# Designing a minibinder against ribosomal protein bS16

The target was the bacterial small ribosomal subunit protein bS16.

Target sequence: MATKIRLARAGAKKKPFYQIIVADVRSRRDGRFIENVGTYDPNQNPAAVKFEEAKTLEWLGKGAQPTDTVKQILKKAGIWEKFVAKSV

Starting binder sequence: DPPFLSREEARNIFERMLRSPSPYAFLREFVRSLPPEDRRRLREELEEIFELFRRFVEEDPEYAEYFDDPENYERELDELRVFAHLLLEDAQ

The two are predicted to dock like this:
Amino acid sequence: MATKIRLARAGAKKKPFYQIIVADVRSRRDGRFIENVGTYDPNQNPAAVKFEEAKTLEWLGKGAQPTDTVKQILKKAGIWEKFVAKSV
Amino acid sequence: DPPFLSREEARNIFERMLRSPSPYAFLREFVRSLPPEDRRRLREELEEIFELFRRFVEEDPEYAEYFDDPENYERELDELRVFAHLLLEDAQ
């Protein structure tokens, strides 16, 4: 079963807020997901990123595929580097 | 002030992005090629530009067929918009 780590839009129409979620690749965008592993708030200055690091690394280790956007956020948070180091 | 992109210009960019092998690579190169003044304007109007992109698909559903999951094209548009925002933050 393929899983993906992706953004789920929340918040107001003109004030978007994002949950970072693990979902089956076949899941519809209707709020169904396996687990929330963080948030991204672009409305703050600087933009606020929160990850549950241990959960995130566990899912990455199980082969969950982040979207290109989530991967960029993981790199900015330093978590991608930790994942790559563990995989060596 | 007039918008950074007219509706026609936005459609042109949208179609180029969709026809690119990777919309993420397209956005990276597009932002990199912009002068700082244009990057600032794009950052300020990014929500409105991507709302136009969403409306283009509503007006012509054939655009949805360029996405990996045509039934969930809005999800990918949201992902692309956040990606563009991240690029613009790094380019400051």

Every structure and binding outcome here was computed, and none was measured.

## The binder's fifth helix and its surroundings

In the model, the first step, R28P+E79R+L86S, appeared to leave the binder far worse at binding. Binder E79 had hydrogen-bonded to target T67, T69 and the L7 backbone, while binder L86 had rested against target Y40, Q72, I73 and K76. The variant could not be placed reliably. Charge reversal, lost hydrophobic surface or a proline in helix 2 could each have been responsible. The starting sequence remained the working design.

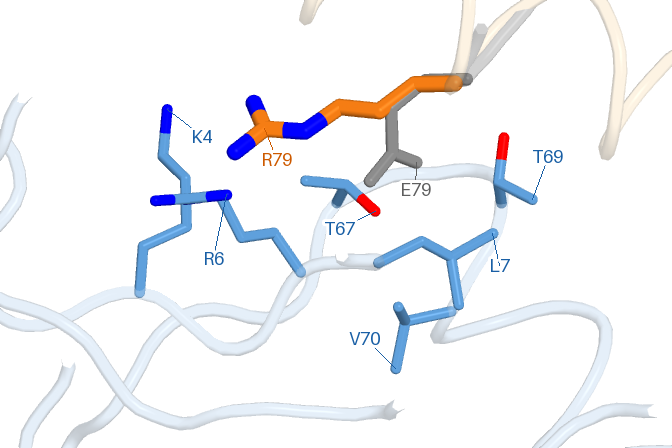
E79R overlaid on the earlier pose near target L7, T67 and T69, with the old side chain gray, the new one orange and target residues blue. Throughout, dashed lines are the polar contacts of just the one model drawn; the text goes by what most predictions agree on, which may be fewer bonds.

Consider Y24H+R75Q+E89F, which tended to worsen predicted binding. Binder Y24 had touched target D68, binder R75 had lain against target R6 and R29, and binder E89 had formed a salt bridge with target K76. Phenylalanine cannot make that bridge, but without a dependable structure the loss could not be traced to one edit. None was kept.

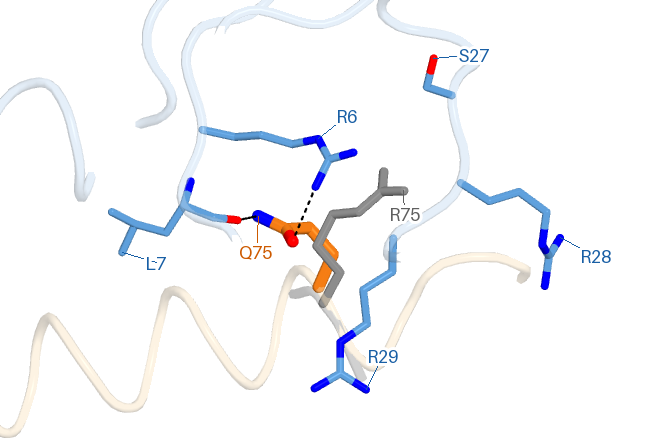
R75Q beside target R6, R28 and R29.

The E74Y+E79A+H85I variant was predicted to bind far less avidly than the working design and was dropped. Binder E74 had only grazed target R29, as binder H85 had target Y40 and P42. The new arrangement was uncertain. Suspicion fell on E79A, since alanine lacks glutamate's hydrogen-bonding carboxylate, though the step did not isolate it.

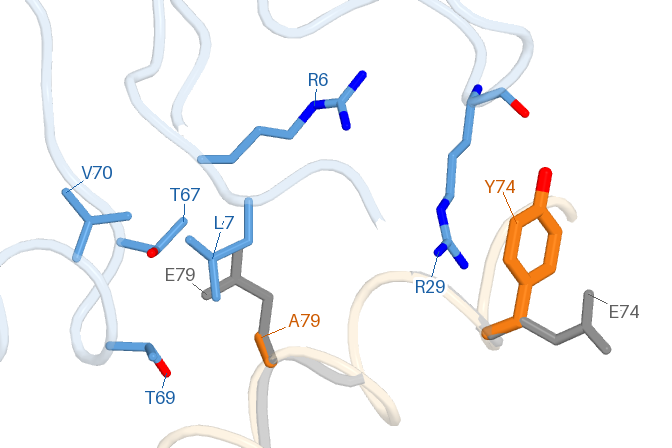
E79A and E74Y overlaid on the earlier pose, with target L7, R29, T67 and T69.

The takeaway for E74D+E79R+F83Y was that computed binding deteriorated sharply. Binder F83 had lain against target D68, T69 and Q72, and no clear binding mode survived the edits. Tyrosine added a hydroxyl to that ring, while arginine replaced the hydrogen-bond acceptor at binder position 79 with a longer, positive donor. The latter seemed the harsher change, and all three were discarded.

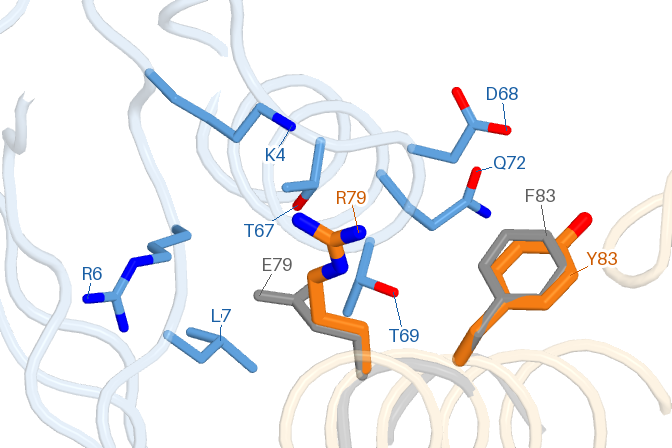
E79R and F83Y overlaid on the earlier pose, with target L7, T67, T69 and Q72.

In the model, N72T+L86M+E89Q appeared to leave the binder no better or worse at binding. Binder T72 met target R28 more fully than asparagine had, and binder M86, still hydrophobic, kept leucine's partners. Binder Q89 lost the salt bridge to target K76, and binder F83 lost contact with target T69. Gains and losses may have balanced, and the working design stood.

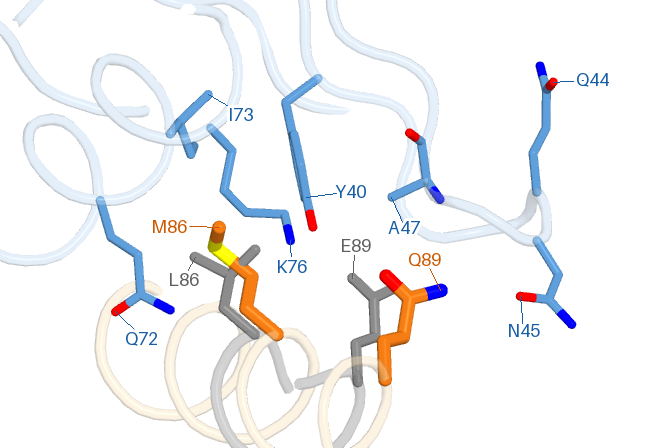
L86M and E89Q among target Y40, N45, I73 and K76.

Consider R28K+E79F+R81V, which greatly worsened predicted binding. Binder R28 had only brushed target Q72, whereas binder R81 had hydrogen-bonded to target Y18, close to the like-charged target R9. The variant found no convincing placement and was set aside. Neither phenylalanine nor valine could supply the former side-chain hydrogen bonds, a plausible cause of the loss.

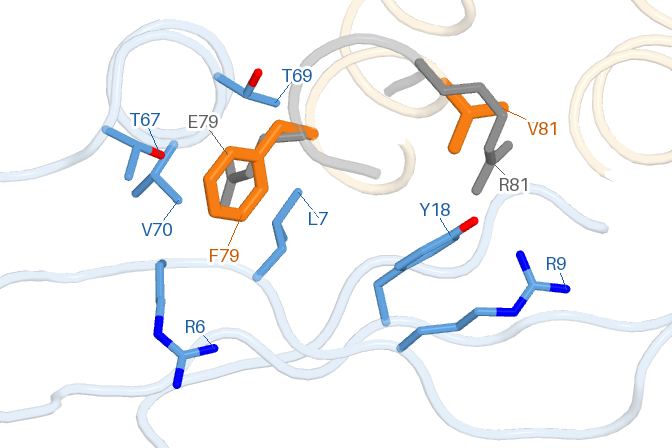
E79F and R81V with target L7, R9, Y18 and T67.

The E74D variant was expected to bind about as well as the working design. Binder E74 had scarcely reached target R29, and the shorter aspartate kept the charge without any lasting contact. The position seemed peripheral, and the edit was not adopted at this step.

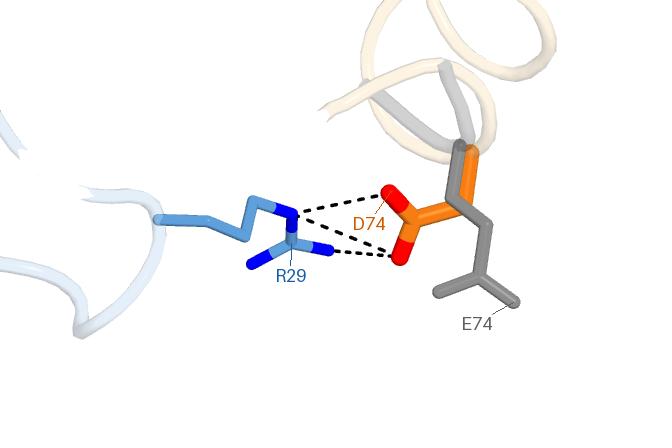
E74D near target R29.

## The flanks at target K76 and R6

The takeaway for L86A was that modelled binding deteriorated severely. Leucine had spanned target Y40, Q72, I73 and K76, and with alanine the binder had no well-defined position. This single edit suggested that a methyl group was too small to cover the nonpolar surface there. Leucine stayed.

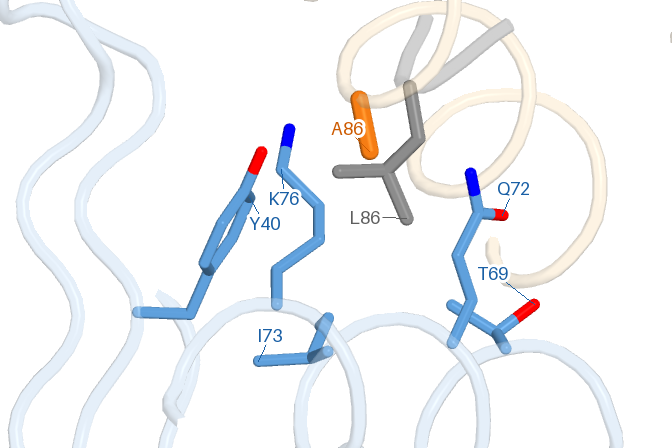
L86A facing target Y40, Q72, I73 and K76.

In the model, R28H+E47Y+D90H appeared to leave the binder worse at binding. Binder R28 and E47 had made only glancing contacts, with target Q72 and P16 respectively, but binder D90 had formed a salt bridge with target K76. A mostly neutral histidine would replace that acid poorly, although the complex was too uncertain to confirm this. The edits were dropped.

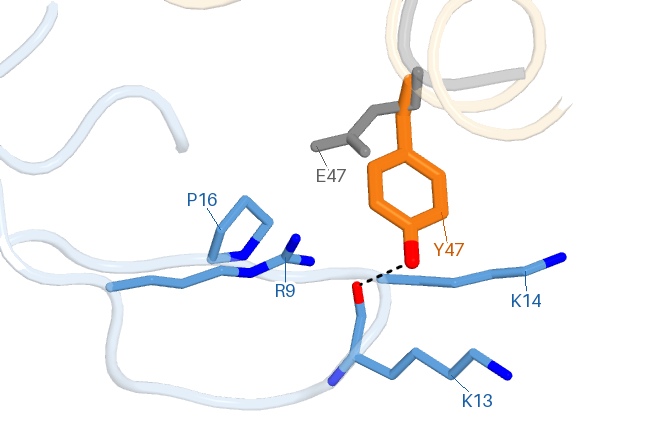
E47Y near target K13, K14 and P16.

Consider R75E, which made predicted binding much worse. Binder R75 had touched target R6 and R29 despite sharing their charge, so an acid might have seemed a natural fit. Yet the variant could not be positioned with confidence, and the contacts did not explain why. The working design was unchanged.

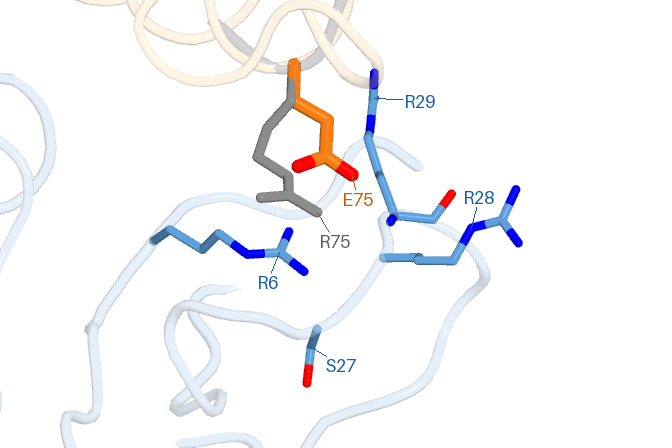
R75E overlaid on the earlier pose beside target R6 and R29.

The L86I variant was predicted to bind more avidly than the working design, and it took over that role. Isoleucine kept contact with target I73 and K76 but gave up target Y40 and Q72, and binder E89 lost its salt bridge to target K76. Those losses did not explain a gain. Isoleucine has leucine's size but branches nearer the backbone, a shape that perhaps suited this patch.

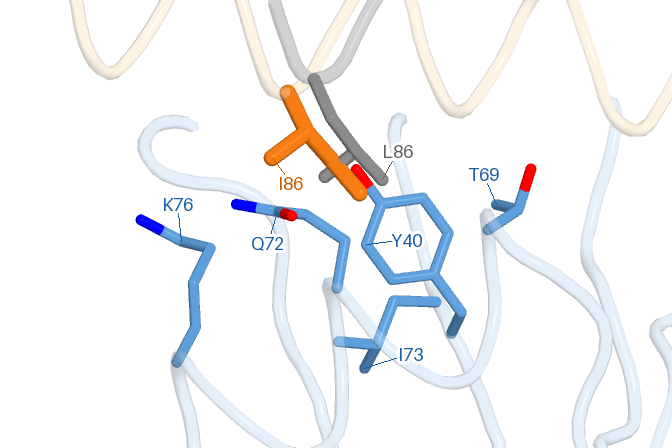
L86I facing target Y40, Q72, I73 and K76.

## Around target Y18, Y40 and the neighbouring loops

The takeaway for D78W+V82Y+I86L was that computed binding fell steeply. Binder D78 had formed a salt bridge with target R9, and binder V82 had nestled among target L7, Y18, Y40 and T69. No trustworthy complex emerged. Besides undoing the previous gain, the edits removed a charge and put a large ring where valine had fitted, possibly crowding the site. None was retained.

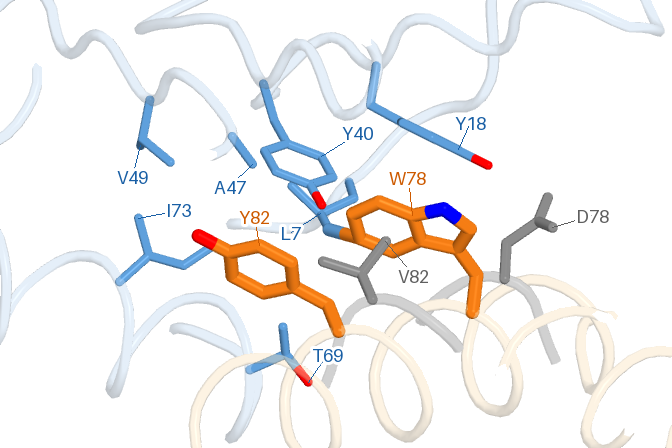
V82Y and D78W with target L7, Y18, Y40 and T69.

In the model, E89K appeared to leave the binder worse at binding. In the working design, binder E89 hydrogen-bonded to the backbone of target A47, and lysine bonded to the backbone of target Q44 instead. Added positive charge may have been unwelcome on this basic target, so glutamate stayed.

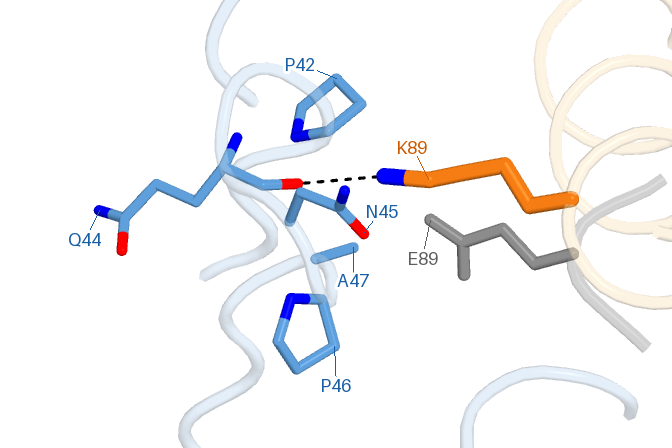
E89K beside target Q44, P46 and A47.

Consider R43S+E47H+D90S, which weakened predicted binding greatly. Binder R43 had no persistent partner, binder E47 had skimmed target R9, K13 and P16, and binder D90 had paired with target K76. The variant's placement was unresolved, and it was discarded. Losing that salt bridge was again a candidate cause, but both steps that removed it also changed binder E47.

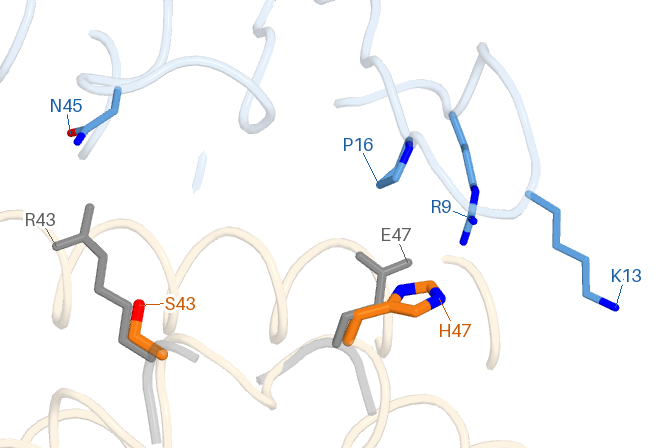
E47H and R43S with target R9, K13, P16 and N45.

The E79L+F83M+H85F variant was expected to bind far less avidly than the working design and was not kept. Binder E79 had hydrogen-bonded to target L7, T67 and T69, binder F83 had touched target T69 and Q72, and binder H85 had hydrogen-bonded to target Y40. The new contacts could not be established. Stripping the polar groups from binder positions 79 and 85 plausibly cost more than any added hydrophobic contact returned.

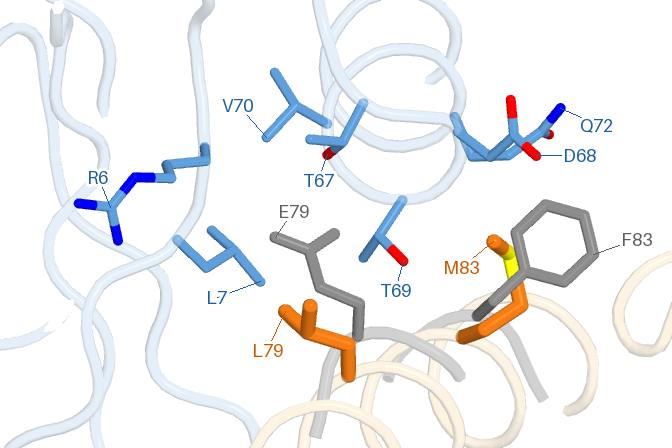
E79L and F83M with target L7, T67, T69 and Q72.

## The face from target R6 to Y18, and the rim

The takeaway for E74D+R75E+R81Y was that predicted binding improved greatly, and all three edits entered the working design. Binder position 74 still had no stable partner. Binder E75 turned a like-charge encounter with target R6 into a salt bridge. Binder Y81 lay against target P16 and Y18, replacing an arginine that had hydrogen-bonded to target Y18 but sat near target R9. Elsewhere, binder E47 gained contact with target K14, and binder R54 came near the like-charged target R9.

Reduced repulsion and new aromatic packing offered a reasonable explanation, but no single edit could take the credit. On the starting design, E74D alone had been neutral and R75E alone very damaging. The value of the new acid therefore seemed to depend on its neighbours, perhaps binder Y81 or I86.

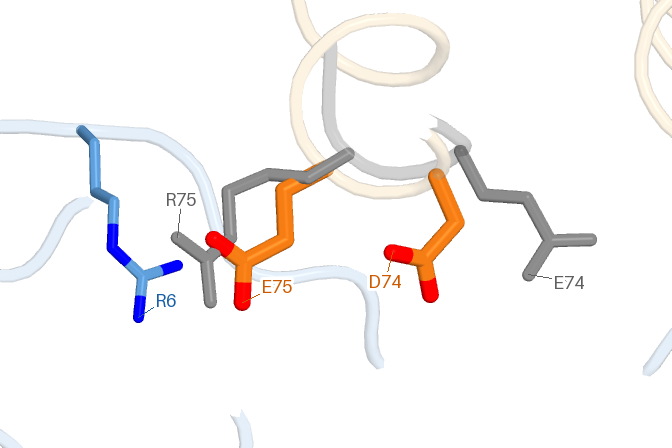
R75E and E74D beside target R6.

In the model, E47N appeared to leave binding no better or worse. Asparagine kept contact with target P16 and moved the hydrogen bond from the backbone of target K14 to that of target K13, while binder E71 lost a salt bridge with target R28. Either polar side chain seemed able to engage this loop, and the working design kept glutamate.

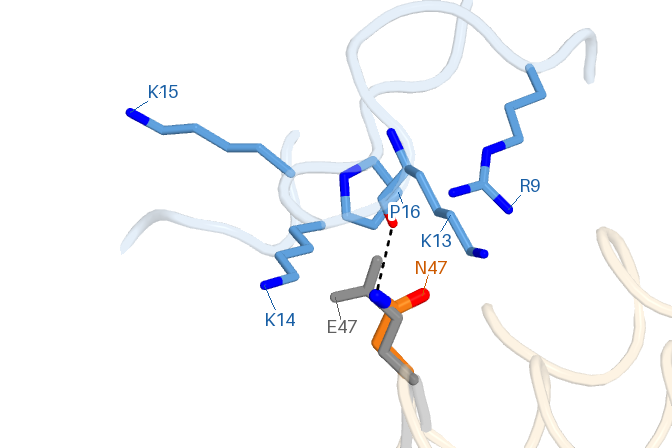
E47N beside target K13, K14 and P16.

Consider Y24Q+E71D+I86L, which tended to worsen computed binding. Binder Q24 still touched target D68, but the shorter binder D71 lost the salt bridge to target R28. Binder I86 had by now contacted target Y40, I73 and K76; leucine exchanged target K76 for Q72, and binder E89 regained its bridge to that lysine. The decline fitted the earlier preference for isoleucine, though the other edits could have contributed. All were dropped.

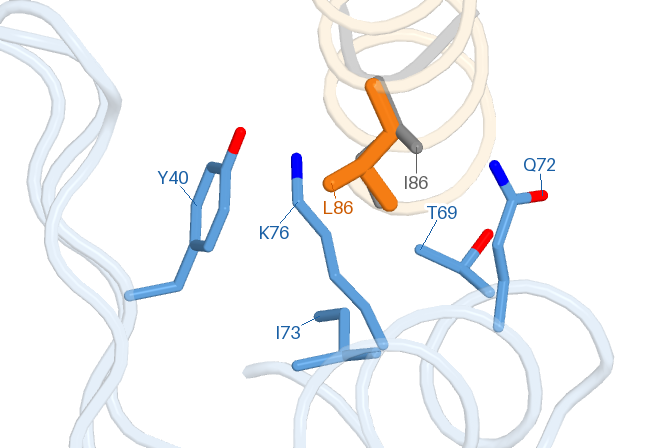
I86L facing target Y40, Q72, I73 and K76.

The E58R variant was predicted to bind about as well as the working design. Neither side chain at this position in binder helix 3 held a contact with the target, which probably explained why reversing the charge mattered so little. The edit was not carried forward.

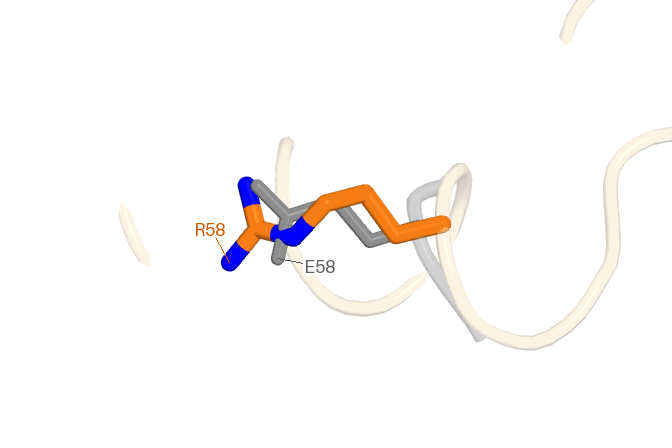
E58R, with no target residue near enough to be drawn.

## The whole interface

The best design overall carried E74D+R75E+R81Y+L86I. It was predicted to bind far better than the starting binder, and its interface was modelled with confidence.

Final binder sequence: DPPFLSREEARNIFERMLRSPSPYAFLREFVRSLPPEDRRRLREELEEIFELFRRFVEEDPEYAEYFDDPENYDEELDELYVFAHILLEDAQ

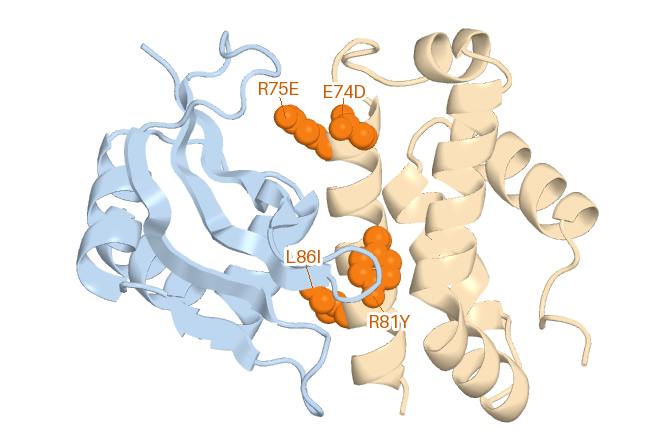
The final complex, with the target pale blue, the binder pale orange and the side chains that differ from the start as orange spheres.

The predictions favored an interface carried by binder helix 5. At its centre they favored glutamate at binder position 79, hydrogen-bonded to target T67 and the L7 backbone. Every variant replacing it fared far worse, although each carried other edits. Binder position 86 called for a substantial hydrophobic side chain against target Y40, I73 and K76, with isoleucine preferred to leucine and methionine apparently tolerated. Compact V82 and aromatic F83 completed the binder's nonpolar centre, though neither was tested alone.

Around that centre, the predictions favored acids facing the target's basic residues: binder E71 at target R28, binder D90 at target K76, and binder E75 at target R6. The last was favored only in a design that also had D74, I86 and Y81, whose ring lay on target P16 and Y18. Binder positions 47, 58 and 74 tolerated the single edits tried.

The changes to avoid, as far as the predictions went, were a small side chain at binder position 86, lysine at 89, and reversing the charge at 75 with no other change. With less certainty, because those edits came in groups, they also argued against replacing binder E79, putting a bulky ring at 82 and removing the acid at 90.